Substitutions in a minibinder against a Butyrivibrio FeS cluster biogenesis protein

The target is an FeS cluster biogenesis domain-containing protein from Butyrivibrio, possibly just one domain of it.

Target sequence: MHKLKELENNLLNYMFEADFMDKNILVKQAEESVITTLYEEGVITIKFSNLQGDIYPHSVRVPIEMRAFQEESAPIVFMLHVINGYLDELEIFSADGSTINVDNISLDKLEYVIDPEVSCDN

Starting binder, a helical minibinder of 84 residues: MSVEEIKDAIDEIKQILKEDPNISEPALRYINAADKALKHLERKPNPHAPDRLIAILDVLMKLVPEDAKQKLEAIQQRVKEKLQ

Predicted structure:
């Protein structure tokens, strides 16, 4: 387990650009967390072990998903999972199951999917 | 949602894709991703496998003819309801 590295912080920063309710609570949880990164069968999982902090006050499991469209391959999907009010995982996978090289992911064309229960309509 | 229910959903998706003559090759590759998510759950329990399946279905629905999309949406809705 270790603190967030520059790569993981960069990916989280892109996801937190989305405008969803109370995201600052999750930002703080991420900053104070310890992570373990697993690579299994083309899925990259960043598992959070959170210290005590403010509970995310919504019961949504995936408040924010990000899709990064690649020029000649399937989109790369980033899903931020929350369990019992705390960050649990950031999952990263190709939508067609292809192997991912995280150093070659294009973040030039993004789509955010925000759970309607935490969407900001302002 | 049980592993058995996820497996049944994946099998149903495969059947829909196999029977629709207008399905593209990229769509068939996305079902392989769903199968990998199931295999990961079977080896190491992961409560997020249904969420992966939902996301894969959402991407897949952008690639399929309208008649297949309607059938896949029904499966996606069923998976979402079992997560609650």
């Amino acid at each position: 387990m270790h603190k967030l590295k520059e790569l993981e912080n960069n990916l989280l920063n892109y996801m937190f650009e989305a405008d969803f309710m109370d995201k600052n609570i999750l930002v703080k949880q991420a900053e104070e967390s310890v992570i373990t990164t697993l690579y299994e069968e083309g899925v990259i999982t960043i598992k959070f072990s959170n210290l005590q902090g403010d509970i995310y006050p919504h019961s949504v499991r995936v408040p924010i998903e990000m899709r990064a469209f690649q020029e000649e391959s399937a989109p790369i999907v980033f899903m931020l999972h929350v369990i019992n009010g705390y960050l649990d995982e950031l999952e990263i996978f190709s939508a067609d199951g292809s192997t991912i090289n995280v150093d070659n992911i294009s973040l030039d064309k993004l789509e955010y999917v925000i759970d309607p229960e935490v969407s900001c309509d302002n | 949602m049980s592993v058995e229910e996820i497996k049944d959903a994946i099998d149903e998706i495969k059947q829909i894709l196999k029977e629709d003559p207008n399905i593209s090759e990229p769509a068939l590759r996305y079902i392989n991703a769903a199968d990998k998510a199931l295999k990961h759950l079977e080896r190491k329990p992961n409560p997020h496998a249904p969420d992966r399946l939902i996301a894969i279905l959402d991407v897949l629905m952008k690639l399929v003819p309208e008649d297949a999309k309607q059938k896949l949406e029904a499966i996606q809705q069923r998976v979402k309801e079992k997560l609650q």

The site spans several target strands and their neighboring loops. It mixes nonpolar residues (V43, V62, M79, F93) with acidic ones (E40, E41, E89, E91) and basic ones (R61, R67), and includes the loop from A95 to S98. All structures and changes in binding here come from computation, not experiment. Each candidate is compared with the parent sequence, the best design up to that point, and every substitution is in the binder.

1. Q: Binder A33, in helix 2, rests against target D96. If I introduce A33→G, does predicted binding go down? A: No, it goes up sharply. The backbone of G33 hydrogen-bonds to that of target D96, and binder K36 now packs against target G97. Removing the methyl group probably lets the helix approach the loop closely enough for the backbones to meet. This candidate becomes the parent sequence.

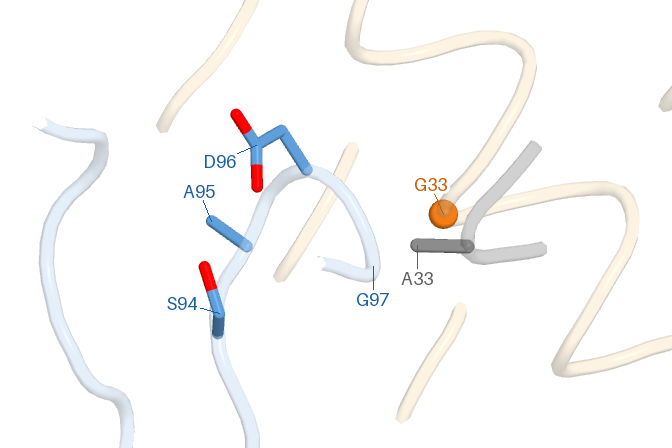
A33→G beside target A95, D96 and G97, with the old side chain gray, the new one orange and target residues blue. Only one of the repeated predictions is pictured each time, with dashes for its possible hydrogen bonds; the text goes by what most predictions agree on, which may be fewer bonds.

2. Q: Binder H40, in helix 2, only grazes target E40. If H40→N were the only difference from the parent sequence, would predicted binding remain the same? A: No, it would decrease. N40 brushes target E40 and E41, while binder D51 stops packing against target H81. The histidine may help seat the binder, though such faint contacts explain little. The substitution is dropped.

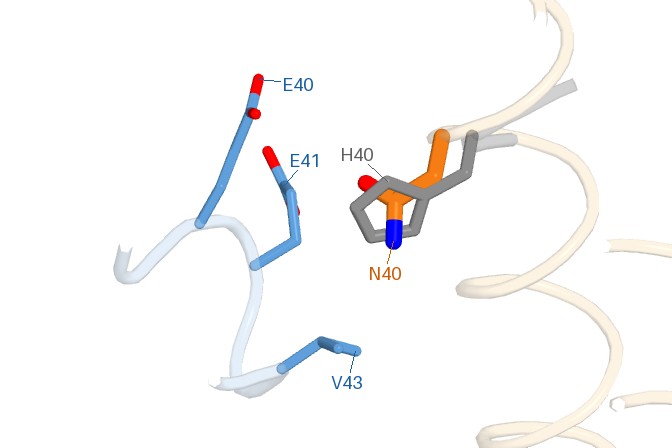
H40→N with target E40, E41 and V43.

3. Q: Binder D20 lies in a loop with no lasting target contact. Tighter or looser predicted binding after D20→N? A: Tighter. N20 stays clear of the target too, but binder R29 gains a salt bridge to target D96. Shedding a negative charge may suit this acidic target, although any such effect is indirect. N20 is carried forward.

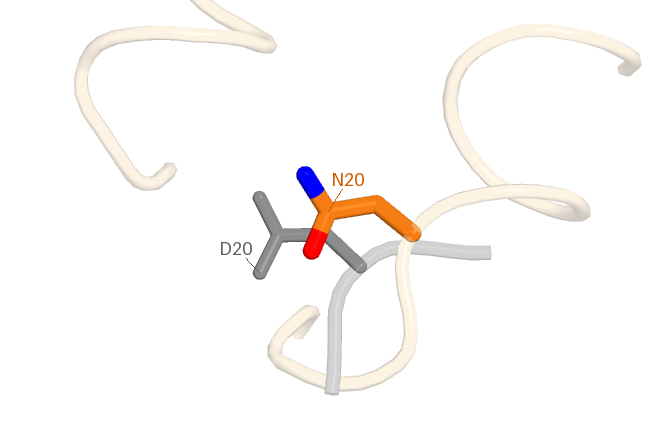
D20→N, with no target residue near enough to be drawn.

4. Q: Binder P47, in the loop before helix 3, hydrogen-bonds through its backbone to target R61, and binder M61, in helix 3, makes no regular contact. Does P47→Y/M61→L leave the predicted affinity intact? A: No, it actually increases. Y47 packs against target E91 and hydrogen-bonds to it, while L61 remains out of contact. Binder N32 gains a hydrogen bond to the target D96 backbone, though binder H48 leaves target I83 and D88, and binder R52 leaves target V43. Tyrosine's ring and hydroxyl plausibly suit the glutamate, but this candidate cannot divide the credit. Both substitutions join the parent sequence.

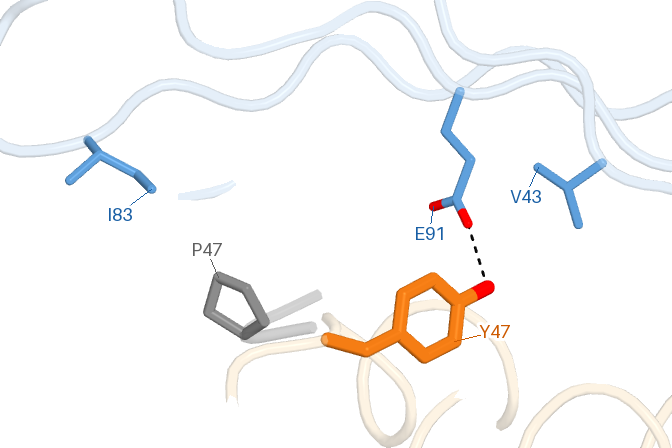
P47→Y with target V43, I83 and E91.

5. Q: Binder R43, in helix 2, forms salt bridges with target E40 and E41 and packs against the latter. Rate R43→Y for predicted binding: helps, hurts, or neutral? A: Hurts. Y43 merely skims target E40. New contacts elsewhere, including a salt bridge from binder K44 to target E89, do not compensate. This acidic patch appears to need a positive partner, so R43 stays.

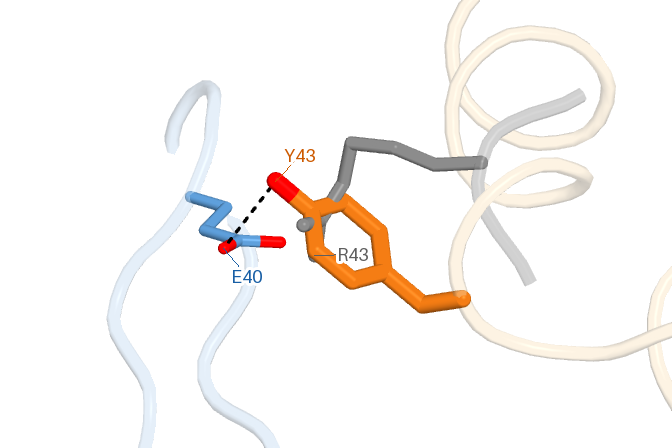
R43→Y near target E40, with the old binder laid onto the new pose.

6. Q: Binder Y30, in helix 2, lies against target A74, A95 and D96, and binder L83, in helix 4, hardly reaches target R61. If I introduce Y30→W/L83→Y, does predicted binding go down? A: Yes, it drops steeply. No reliable arrangement of the complex emerges, so new contacts cannot be read. Tryptophan may be too bulky beside the target loops, but either substitution could be responsible. Neither is kept.

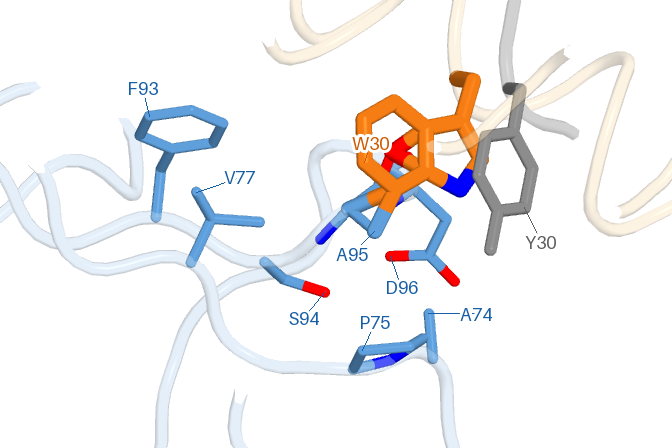
Y30→W with target A74, P75, A95 and D96.

7. Q: Binder Y47 packs and hydrogen-bonds with target E91, and its loop neighbor H48 leans on target H81 and E89. If Y47→H/H48→N were the only difference from the parent sequence, would predicted binding remain the same? A: No, it would decrease. H47 keeps the hydrogen bond to target E91 but loses the packing. N48 packs and hydrogen-bonds with target H81 but leaves target E89. The smaller side chains may cover too little surface, although their effects cannot be separated. The parent sequence stands.

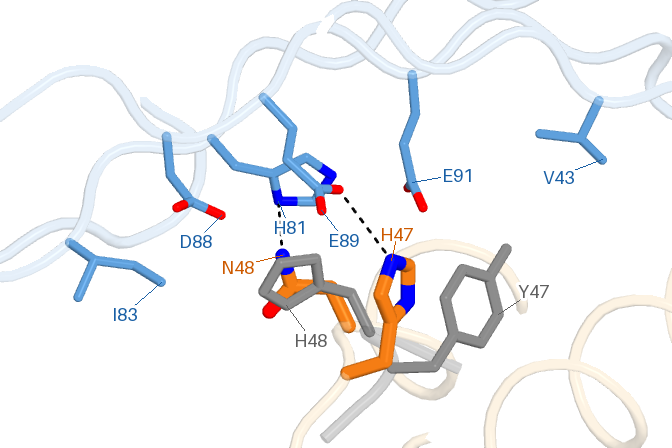
Y47→H/H48→N with target H81, E89 and E91.

8. Q: Binder H40 now lightly touches target E40, E41 and V43, and binder R52, in helix 3, packs against target F93. Tighter or looser predicted binding after H40→V/R52→K? A: Looser. V40 falls out of contact, while K52 keeps target F93 and adds packing and a salt bridge with target E91. However, binder N32 and G33 lose their hydrogen bonds to the target D96 backbone, which may outweigh that gain. Which substitution causes this is unclear, and both are discarded.

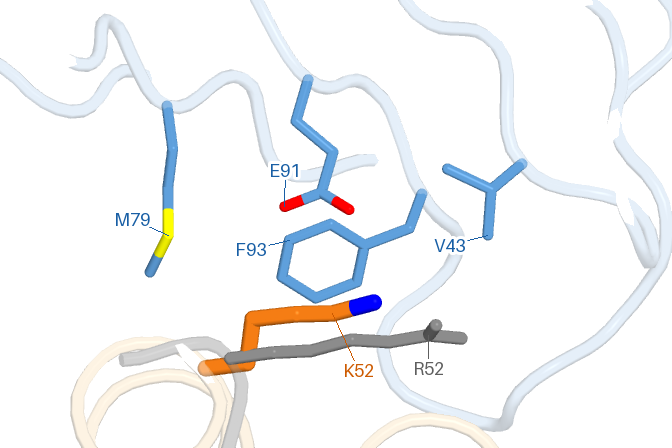
R52→K with target V43, M79, E91 and F93.

9. Q: Binder R52 still rests on target F93. Does R52→A alone leave the predicted affinity intact? A: No, it falls a long way, and the binder has no trustworthy placement. Arginine's long chain and flat, charged tip can cover an aromatic ring next to an acid such as target E91. Alanine presumably leaves that surface bare. R52 stays.

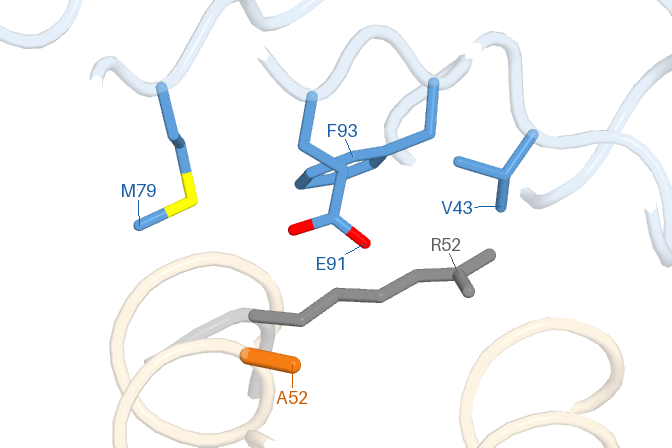
R52→A laid onto the parent's pose, with target M79, E91 and F93.

10. Q: Binder Y30 contacts target A74, A95 and D96, and binder I56, in helix 3, also meets target A95. Rate Y30→R/I56→V for predicted binding: helps, hurts, or neutral? A: Hurts badly, leaving the complex without a dependable model. Putting a charge beside the target alanines while shortening a nonpolar neighbor may undo their shared packing, but neither substitution is tested alone. Both are rejected.

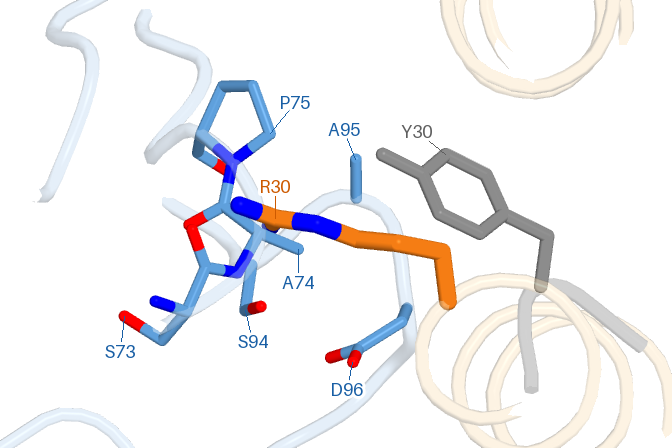
Y30→R laid onto the parent's pose, with target A74, A95 and D96.

11. Q: Binder Y47 engages target E91, and binder R52 covers target F93. If I introduce Y47→F/R52→H, does predicted binding go down? A: Yes, it drops heavily, and the binder's position becomes uncertain. Phenylalanine lacks tyrosine's hydrogen-bonding hydroxyl, and histidine is shorter than arginine and usually uncharged. Candidate 9 suggests that losing R52 could be enough, but both may contribute. The parent sequence is unchanged.

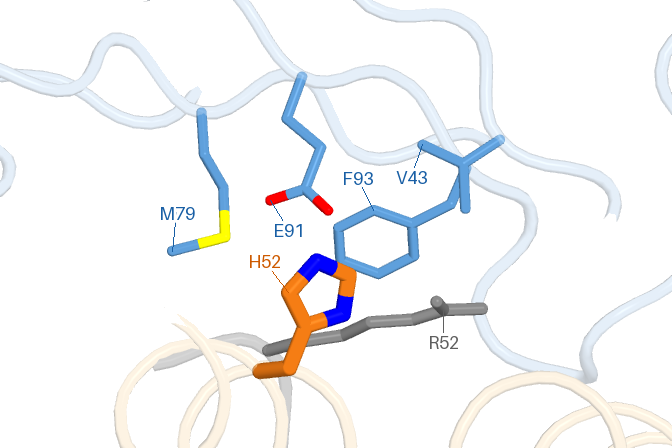
R52→H laid onto the parent's pose, with target M79, E91 and F93.

12. Q: Binder N32, in helix 2, hydrogen-bonds to the target D96 backbone, and binder Y47 sits against target E91. If N32→D/Y47→N were the only difference from the parent sequence, would predicted binding remain the same? A: No, it would decrease. D32 only brushes target D96 and G97. N47 gives up target E91 for a backbone hydrogen bond to target R61, as the original proline had. Aspartate lacks asparagine's side-chain donor and may be repelled by target D96, though the loss could come from either position. Neither substitution is retained.

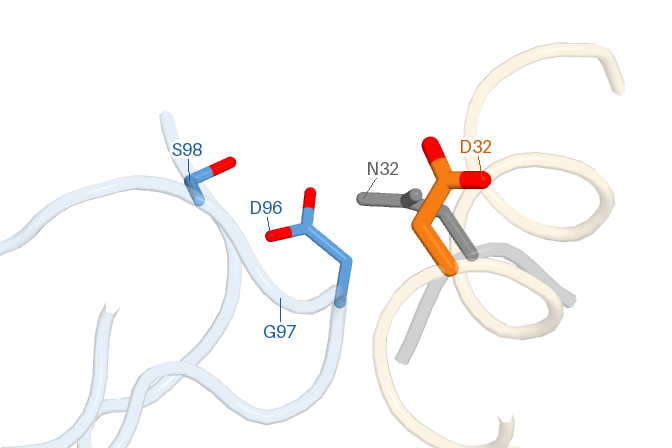
N32→D with target D96, G97 and S98.

13. Q: Binder Y47 still packs and hydrogen-bonds with target E91. Tighter or looser predicted binding after Y47→M alone? A: Looser. M47 finds no stable contact, and binder R52 pairing with target E91 does not make up the difference. This single substitution shows that the tyrosine matters in the model, probably because it offers both a broad ring and a hydrogen-bond donor. Y47 stays.

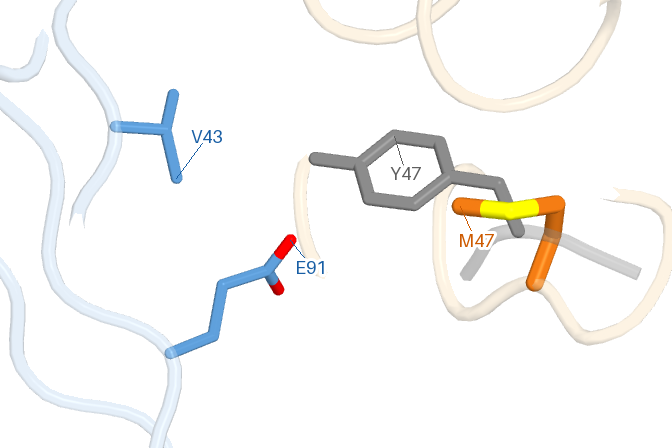
Y47→M with target V43 and E91.

14. Q: Binder G33 hydrogen-bonds with target D96, backbone to backbone. Does G33→R leave the predicted affinity intact? A: No, it plunges, and no convincing complex is found. Arginine could in principle pair with the aspartate, but there seems to be no room for it where the backbones meet. G33 is retained.

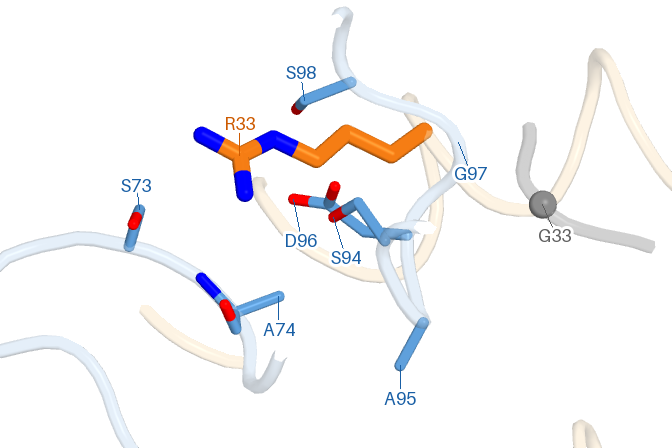
G33→R laid onto the parent's pose, with target A95, D96 and G97.

15. Q: Binder G33 keeps its backbone bond to target D96. Rate G33→L for predicted binding: helps, hurts, or neutral? A: Hurts severely, again without a reliable docking. Since alanine, arginine and leucine all trail glycine, the problem is probably size rather than charge. Leucine is rejected.

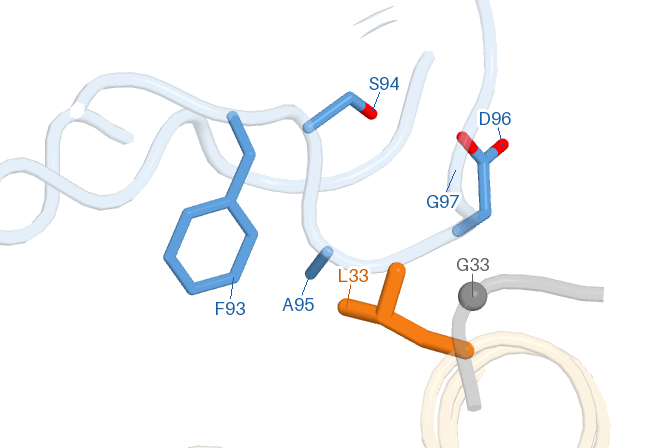
G33→L with target F93, A95, D96 and G97.

16. Q: Binder R29, in helix 2, now only skims target D96, and binder H48 packs against target H81 and E89. If I introduce R29→G/H48→P, does predicted binding go down? A: Yes, by a wide margin. G29 still grazes target D96, while P48 keeps target H81 but trades target E89 for V62. Binder D51 loses its salt bridge to target R61, despite new contacts elsewhere. Proline may reshape the loop and glycine may loosen the helix, and the two possibilities cannot be told apart. Both substitutions are dropped.

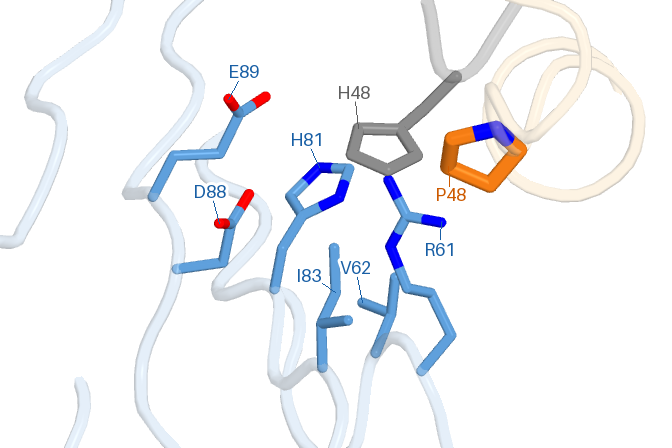
H48→P with target R61, V62, H81 and E89.

17. Q: Binder D51, in helix 3, forms a salt bridge with target R61 and packs against target V62. If D51→E were the only difference from the parent sequence, would predicted binding remain the same? A: No, it would decrease. E51 loses those contacts and lies against target M79, while binder H48 takes up contact with target R61. The charge is unchanged, so the extra methylene probably carries it out of position. D51 stays.

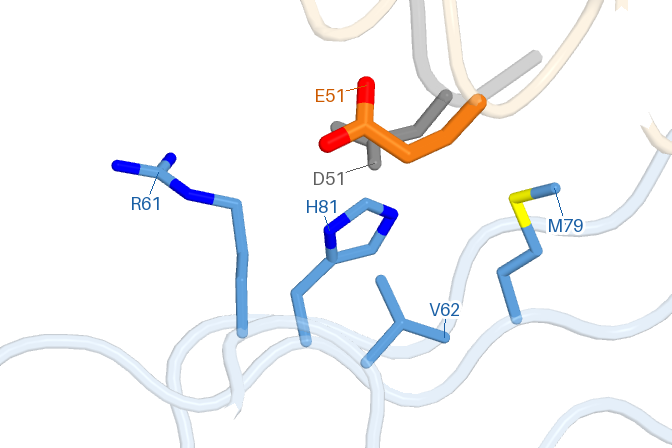
D51→E with target R61, V62, M79 and H81.

The best design overall is candidate 4, carrying D20→N/A33→G/P47→Y/M61→L. It is predicted to bind far better than the starting binder, with a confidently modelled interface.

Final sequence: MSVEEIKDAIDEIKQILKENPNISEPALRYINGADKALKHLERKPNYHAPDRLIAILDVLLKLVPEDAKQKLEAIQQRVKEKLQ

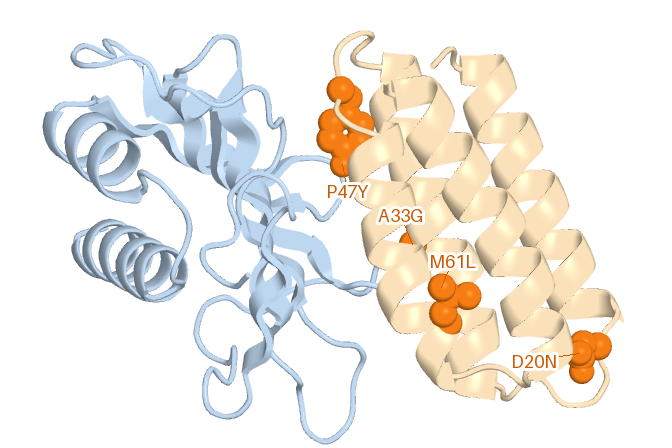
The whole final complex, with the target pale blue, the binder pale orange and side chains that differ from the start as orange spheres.

The predictions favor a binder that lies close against the target loop at D96 and G97. That calls for glycine at binder position 33, with N32 and K36 hydrogen-bonding to the loop's backbone. Across the rest of the site, single substitutions support a positive arginine at binder position 43 for target E40 and E41, a tyrosine at 47 for target E91, a short acid at 51 for target R61, and a long arginine at 52 over target F93. Histidine is preferred to asparagine at 40, and asparagine to aspartate at 20, for less clear reasons.

Binder Y30, H48 and I56 also supply packing and look worth keeping, though they are only ever changed alongside another residue. Binder A55 and V59 add nonpolar contact, and binder D58 and K62 pair with target R67 and E111, but these positions are untested.

The predictions discourage any side chain at binder position 33, truncation at 52, a longer acid at 51, and losing the charge at 43 or the tyrosine at 47. They also warn against judging a substitution by one new salt bridge, since several candidates gain one and are still predicted to bind more weakly.